The target is a plasmid stabilization system protein from Burkholderiales.

Target sequence: MKTVFLDPVRQDLQDFRRYVINKFGGTAWKATRDKIADAVADIEASPRKGATPPELVDFRMTGYYEVVSGTNRIIYKVDDDTIYVHLVVDTRSDLEDILARRLFRI

Starting nanobody, numbered sequentially along the chain: QWQLVESGGGLVQAGGSLRLSCTASGFTISDLIMGWYRQTAGNEREWVALILGGGITKYADSVKGRFTISRDNAKNTVYLQMNSLKPEDTAVYYCAAFDFSTGRGSWGQGTPVTVSS

The predicted pose of the binder on its target:
Amino acid sequence: MKTVFLDPVRQDLQDFRRYVINKFGGTAWKATRDKIADAVADIEASPRKGATPPELVDFRMTGYYEVVSGTNRIIYKVDDDTIYVHLVVDTRSDLEDILARRLFRI
Amino acid sequence: QWQLVESGGGLVQAGGSLRLSCTASGFTISDLIMGWYRQTAGNEREWVALILGGGITKYADSVKGRFTISRDNAKNTVYLQMNSLKPEDTAVYYCAAFDFSTGRGSWGQGTPVTVSS
Repeated sequence: MKTVFLDPVRQDLQDFRRYVINKFGGTAWKATRDKIADAVADIEASPRKGATPPELVDFRMTGYYEVVSGTNRIIYKVDDDTIYVHLVVDTRSDLEDILARRLFRI
Repeated sequence: QWQLVESGGGLVQAGGSLRLSCTASGFTISDLIMGWYRQTAGNEREWVALILGGGITKYADSVKGRFTISRDNAKNTVYLQMNSLKPEDTAVYYCAAFDFSTGRGSWGQGTPVTVSS
């Protein structure tokens, strides 16, 4: 299995990195990054054991899985031997707000 | 190639209404995230309204209760009904589309709206 972070997610993570470093310092970012990496390894080991994100079902966006890593939701899709990460977002975030901001990425 | 074309902008008196349209070509909007944004001179573009699959809509606080986003999949068109317009609503209005499954998206070129007092 291999994992691909889609371009909007890569940009979200760069913004998140800047925020965490500026507010809490580089050690906090390293801890966050390591937790995300561990979650990705777990997804690669058992890709279809993730939960179904109920908001995306309501939006008629089917075929997605989620896992929680610390305070982050990782939302992904599996296609053959590849895991495509579509979102990495705070567990307390309103998904509609995040999708509205995603339009800024285009 | 994805294209979005906005129309329906113009000059209107405060308290009036306009309906903006955004017609897509080169792709189908039915399963896409569609949105309206606006930009005033010297300022960053701001989000106005969002429509998702299943008909779920969301609005910026400044327009809530006055603006309505809707989608007509048969015409491949998204609308923004703007009621009770204020001079503060004066801006260039942009339509945008985003395919969550691919990460692909596009902006329209914008349609200017001027609300006179």

All structures and shifts in binding described here come from computation, not measurement.

## Step 1: I56G+F98L

I56G+F98L comes out behind the starting design in the prediction, so the start remains the template, the design on which further changes are made. In CDR2, I56 rests against target D58 and F59, while F98 in CDR3 meets target R102, L103 and I106. The variant cannot be placed reliably. Losing the isoleucine side chain may be costly, but this step does not separate the changes.

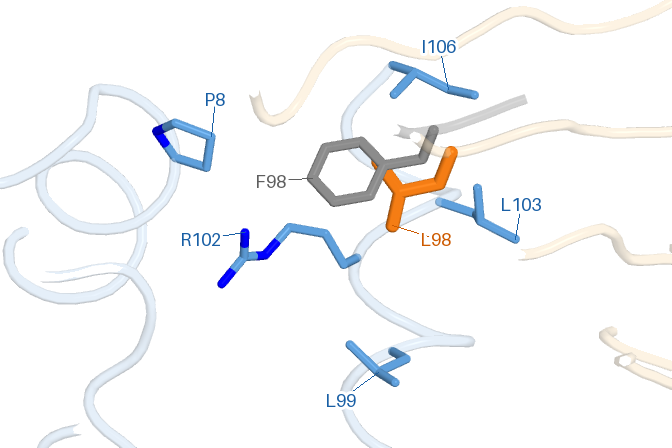
F98L beside target R102, L103 and I106, with the old side chain in gray, the new one in orange and target residues in blue. The close-ups each come from a single predicted structure, whose polar contacts are dashed; a bond that most other predictions lack is treated as absent in the text.

## Step 2: G53A

The prediction puts G53A behind the template. This CDR2 glycine only grazes target D58 and F59, and the alanine variant has no dependable binding geometry. The backbone may approach too closely here to leave room for a methyl group.

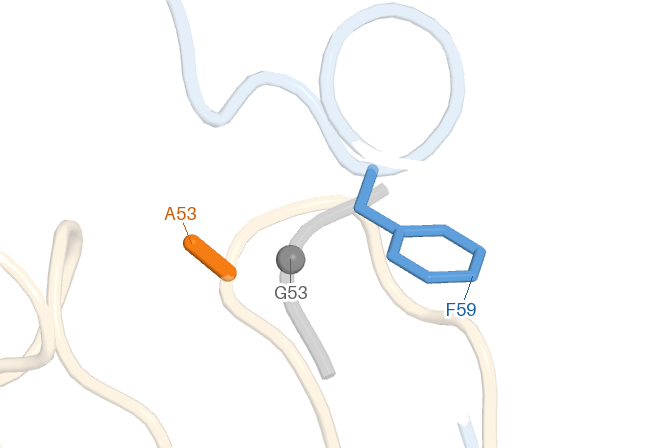
G53A next to target F59.

## Step 3: I33E+S106I

I33E+S106I falls far behind in the prediction. I33 in CDR1 lies against target L99 and L103, whereas S106 in CDR3 hardly reaches target I106. The new complex is uncertain. Burying a charge against leucines is the likelier problem, though neither change is tested alone.

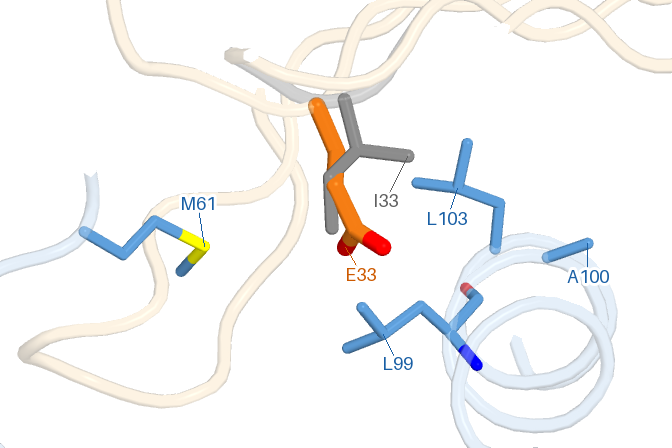
I33E among target M61, L99, A100 and L103.

## Step 4: A97F

A97F comes out ahead in the prediction and becomes the template. At this position near the base of CDR3, alanine and phenylalanine both make only marginal contact with target L103 and I106, so the contacts do not explain the gain.

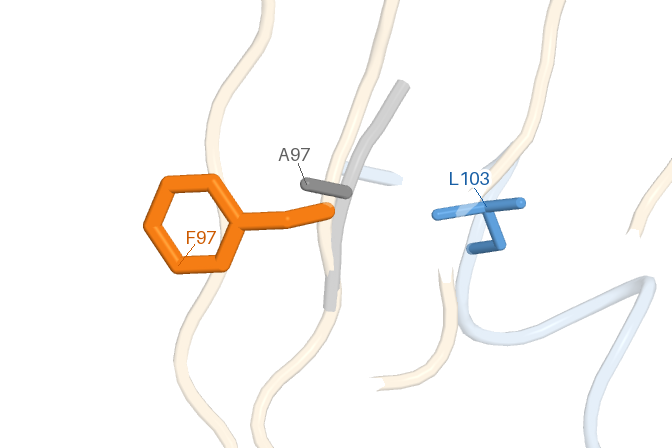
A97F near target L103.

## Step 5: F100N

With F100N, the design lands far behind in the prediction. F100 in CDR3 nestles among target L56, M61, Y64, H86, L87 and L99, and its backbone hydrogen-bonds to H86. The variant has no trustworthy placement, plausibly because a small polar amide cannot fill this largely hydrophobic pocket.

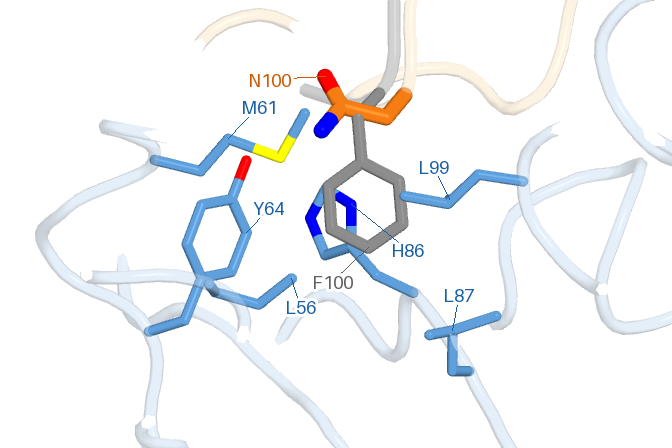
F100N laid onto the template's pose, with target L56, M61, Y64, H86, L87 and L99.

## Step 6: S101P

S101P ends up far behind the template in the prediction. The CDR3 serine merely brushes target L6, Y64 and H86, yet replacing it leaves the complex poorly defined. Proline restricts the backbone and may distort the loop that presents the neighbouring F100.

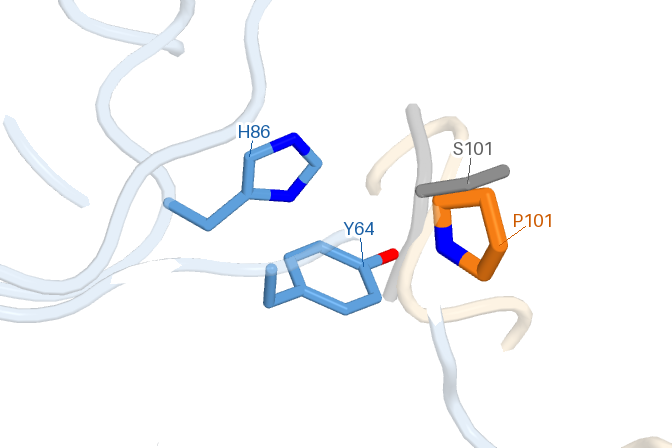
S101P beside target Y64 and H86.

## Step 7: F98L

On its own, F98L comes out ahead in the prediction and joins A97F in the template. Phenylalanine contacts target P8, R102 and L103; leucine trades P8 for I106, while binder F100 loses target L56. Leucine may fit this helical surface more comfortably. That casts suspicion on I56G in step 1, although the template there is different.

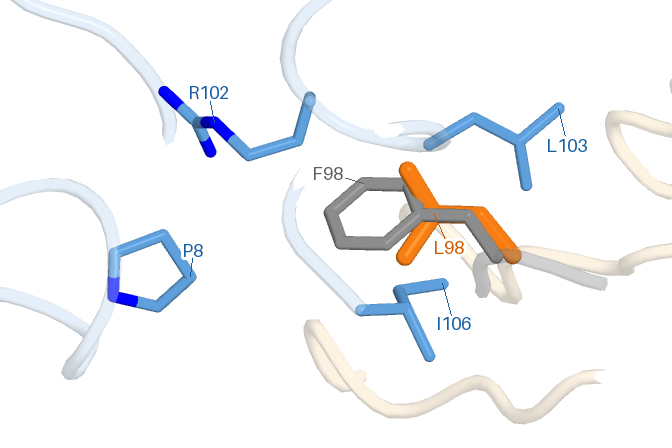
F98L with target P8, R102, L103 and I106.

## Step 8: G35V

The prediction places G35V far behind. Either residue at this CDR1 position only skims target L103, but contacts shift elsewhere. Binder L98 gains target L99 and binder F100 regains target L56, while CDR2 loses the contacts of L50 with target A100 and L52 with target L99, along with G53's backbone hydrogen bond to target F59. The added bulk may pry CDR2 away.

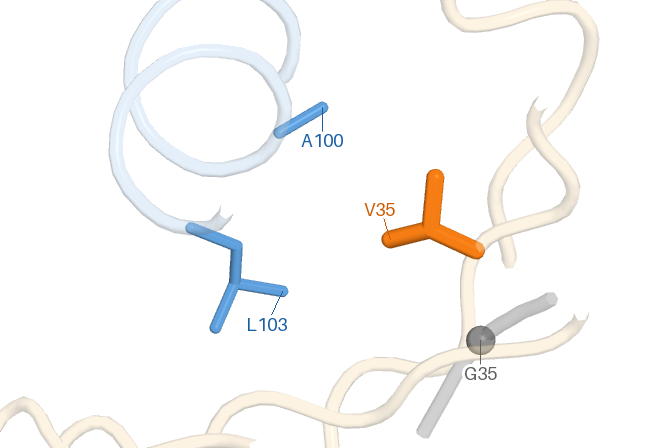
G35V near target A100 and L103.

## Step 9: L50W+F100M

Together, L50W+F100M come out far behind in the prediction. L50 in CDR2 sits against target A100, and binder F100 fills the pocket around target Y64 and L87. No reliable complex emerges. Tryptophan may crowd the helix, or methionine may replace the ring poorly; their effects cannot be separated.

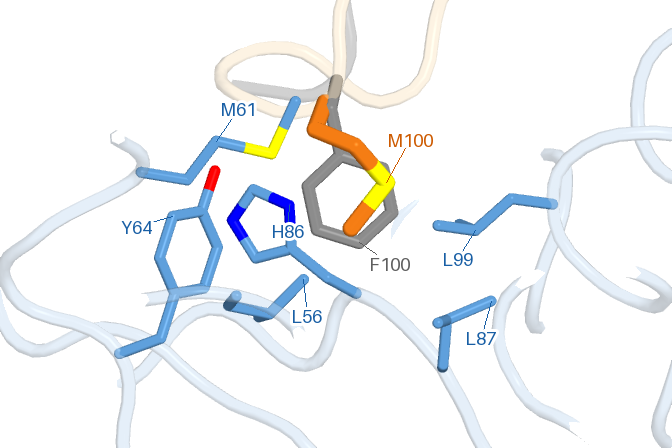
F100M amid target L56, M61, Y64, H86, L87 and L99.

## Step 10: G105F

G105F drops far behind the template in the prediction. This CDR3 glycine has just a glancing contact with target I106, and the variant's placement is unclear. The loop may need glycine's flexibility or lack space for a ring.

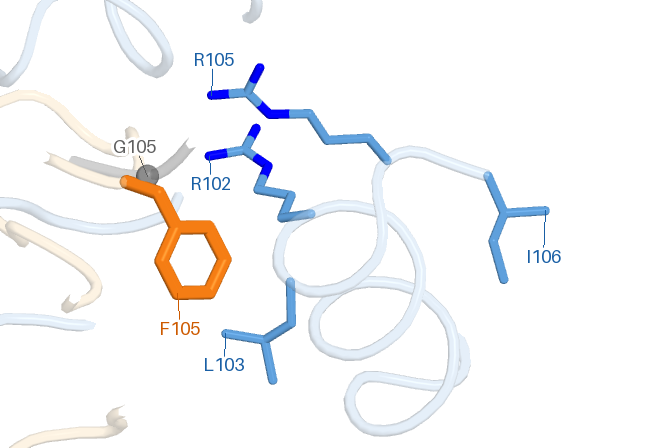
G105F alongside target R102, L103, R105 and I106.

## Step 11: S101F

In the prediction, S101F finishes far behind. Serine lies at the fringe of target Y64 and H86, and the variant finds no convincing fit. Taken with S101P, this suggests that the position beside binder F100 needs a small residue that leaves the backbone unconstrained.

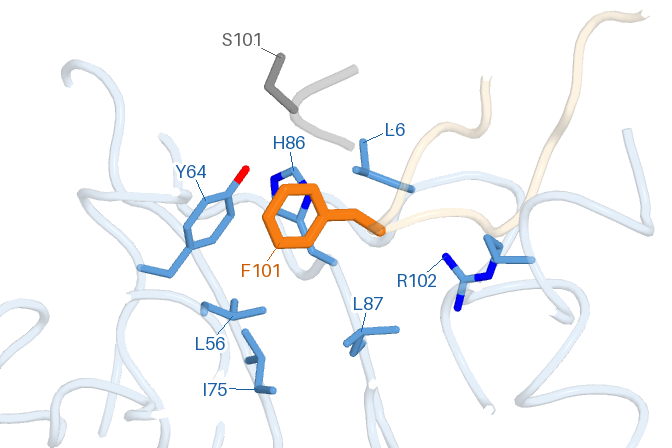
S101F laid onto the template's pose, with target residues including L6, Y64 and H86.

## Step 12: D31E+G103E

D31E+G103E moves ahead in the prediction, and both changes enter the template. In CDR1, D31 scarcely reaches target R60, whereas the longer E31 lies against it. In CDR3, G103 has no steady contact, but E103 meets target P8 and forms a salt bridge with target R102. Both glutamates plausibly suit their arginine neighbours, and neither can take sole credit.

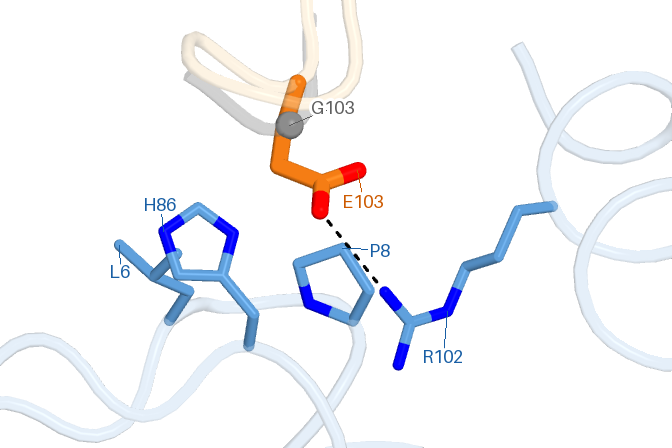
G103E with target L6, P8, H86 and R102.

## Step 13: F97A

The reversion F97A comes out ahead in the prediction and is carried forward. A faint contact with target L103 persists and one with target I106 disappears, which explains little. Since the opposite change wins in step 4, the preference may depend on the changes adopted in between.

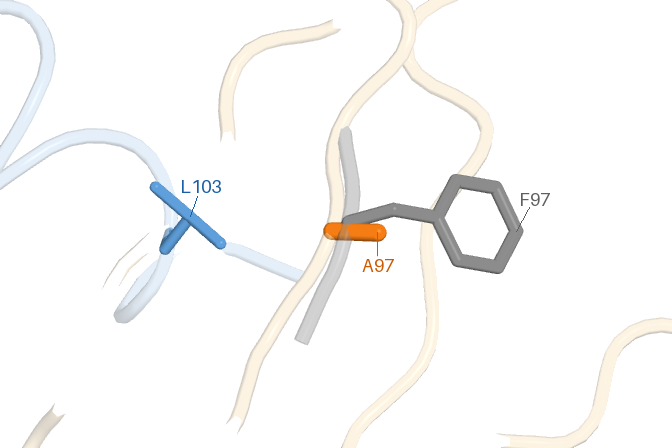
F97A near target L103.

## Step 14: E31W

E31W leaves the design far behind in the prediction. Tryptophan still leans on target R60 but offers no negative charge, a possible reason for the drop. Binder I33 also loses target M61 and binder I56 loses target D58, while binder S101 gains a backbone hydrogen bond to target Y64.

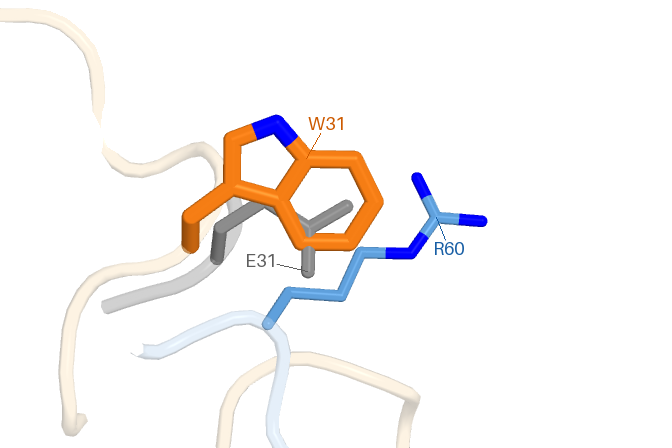
E31W next to target R60.

## Step 15: I56R

The prediction has I56R behind the template. Arginine keeps target F59, gives up target D58 and forms a salt bridge with target E96. The bond from binder S101 to target Y64 appears again, but binder E31 and I33 lose target R60 and M61, respectively. The new charge pair apparently does not repay the lost packing.

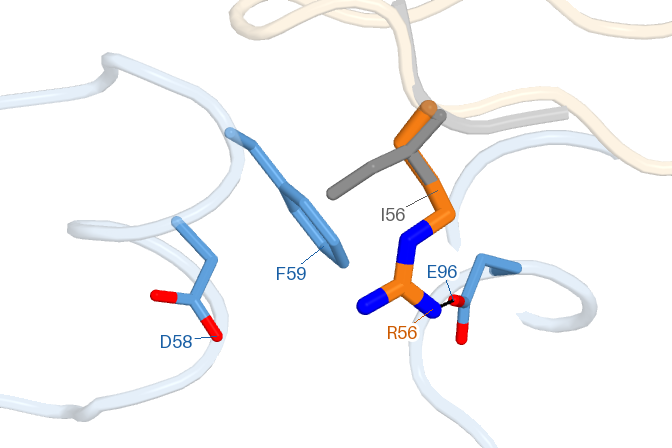
I56R with target D58, F59 and E96.

## Step 16: L50K

L50K comes out far behind in the prediction. Leucine covers target E96 and A100, and the lysine variant cannot be positioned with confidence. Despite the acidic residues nearby, this spot may be too enclosed to accept a charge.

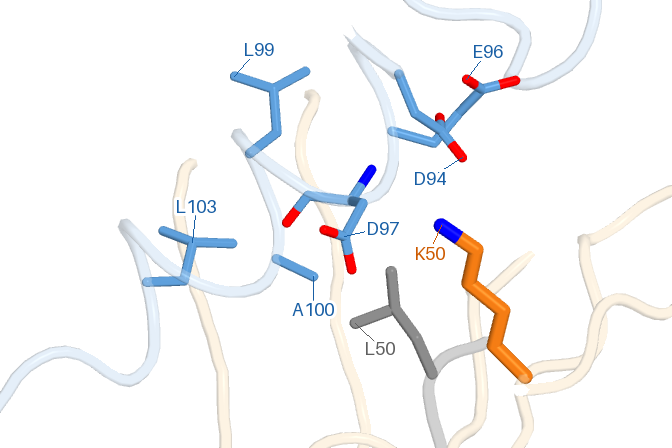
L50K near target D94, E96, D97 and A100.

## Step 17: L98D

L98D trails far behind in the prediction. Leucine contacts target R102, L103 and I106; with aspartate, the binding geometry is unresolved. Although the arginine offers a potential charge partner, the position appears to need a nonpolar side chain.

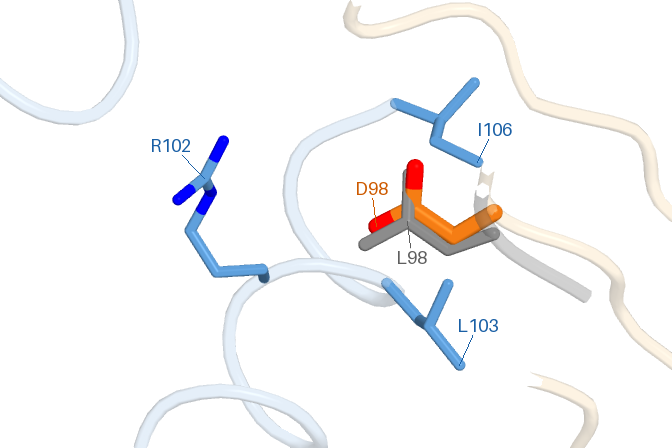
L98D beside target R102, L103 and I106.

## Step 18: L52F

With L52F, the design comes out behind in the prediction. The ring keeps this CDR2 position's contacts with target F59 and L99 and adds target E96, and binder S101 bonds to target Y64. However, binder L50 loses target E96, and binder K58 loses its salt bridge to target D97. The larger side chain seems to displace its neighbours.

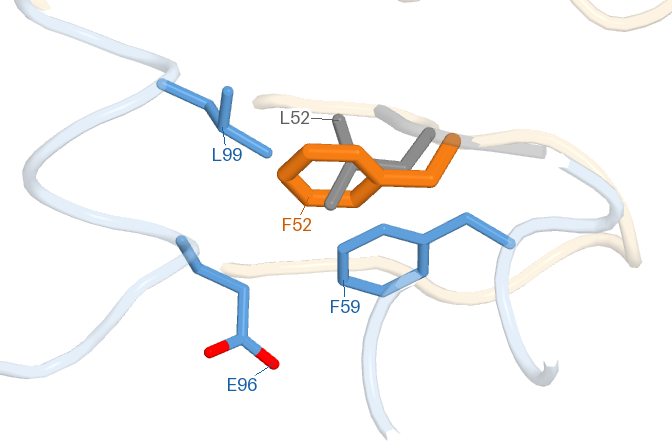
L52F among target F59, E96 and L99.

## Step 19: I33L+L52Y

I33L+L52Y falls behind in the prediction. L33 keeps target L99 and swaps target M61 for L103. Y52 retains target F59 and L99 and adds target E96, hydrogen-bonding to its backbone.

Elsewhere, binder K58, F100 and S101 gain interactions with target E96, R102 and Y64, respectively, while binder W47, L50 and G53 lose theirs with target A100, E96 and F59. As in step 18, a ring at position 52 may unsettle CDR2, but I33L could contribute.

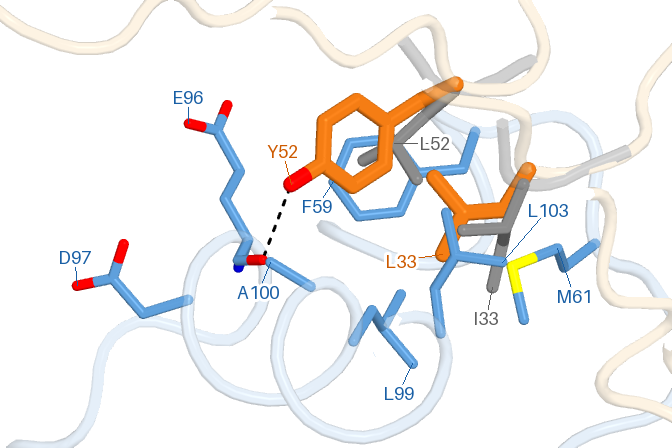
I33L+L52Y with target F59, M61, E96, L99 and L103.

## The resulting design

The best design overall is the template from step 13. It carries D31E+F98L+G103E and comes out far ahead of the start in the prediction, with a confidently modelled interface.

Final sequence: QWQLVESGGGLVQAGGSLRLSCTASGFTISELIMGWYRQTAGNEREWVALILGGGITKYADSVKGRFTISRDNAKNTVYLQMNSLKPEDTAVYYCAALDFSTERGSWGQGTPVTVSS

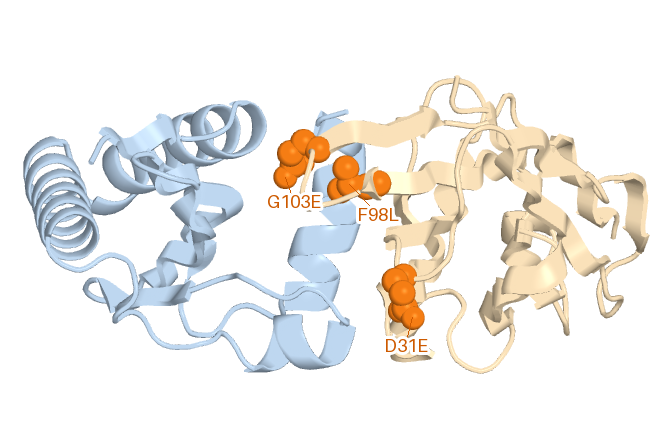
The whole final complex, with the target in pale blue, the binder in pale orange and the side chains of D31E+F98L+G103E as orange spheres.

## What the target wants

The predictions favor a hydrophobic core built on binder F100, whose ring sits among target M61, Y64, H86, L87 and L99. Medium-sized aliphatic residues, binder I33, L50, L52 and L98, cover the target helix from E96 to L103. Framework Y37, R45, W47 and W107 extend that cover over target A100, L103 and F104, though none is varied here. Near target F59, the preference is for binder I56 and for G53 with its backbone hydrogen bond.

Around this core, the predictions favor complementary charges: binder E31 by target R60, binder E103 by target R102, and binder K58 by target D94 and D97. They argue against charged or polar replacements in the core, rings at binder position 52, and larger residues at binder G35, G53, S101 and G105, where even light contact with the target does not mean there is room to build.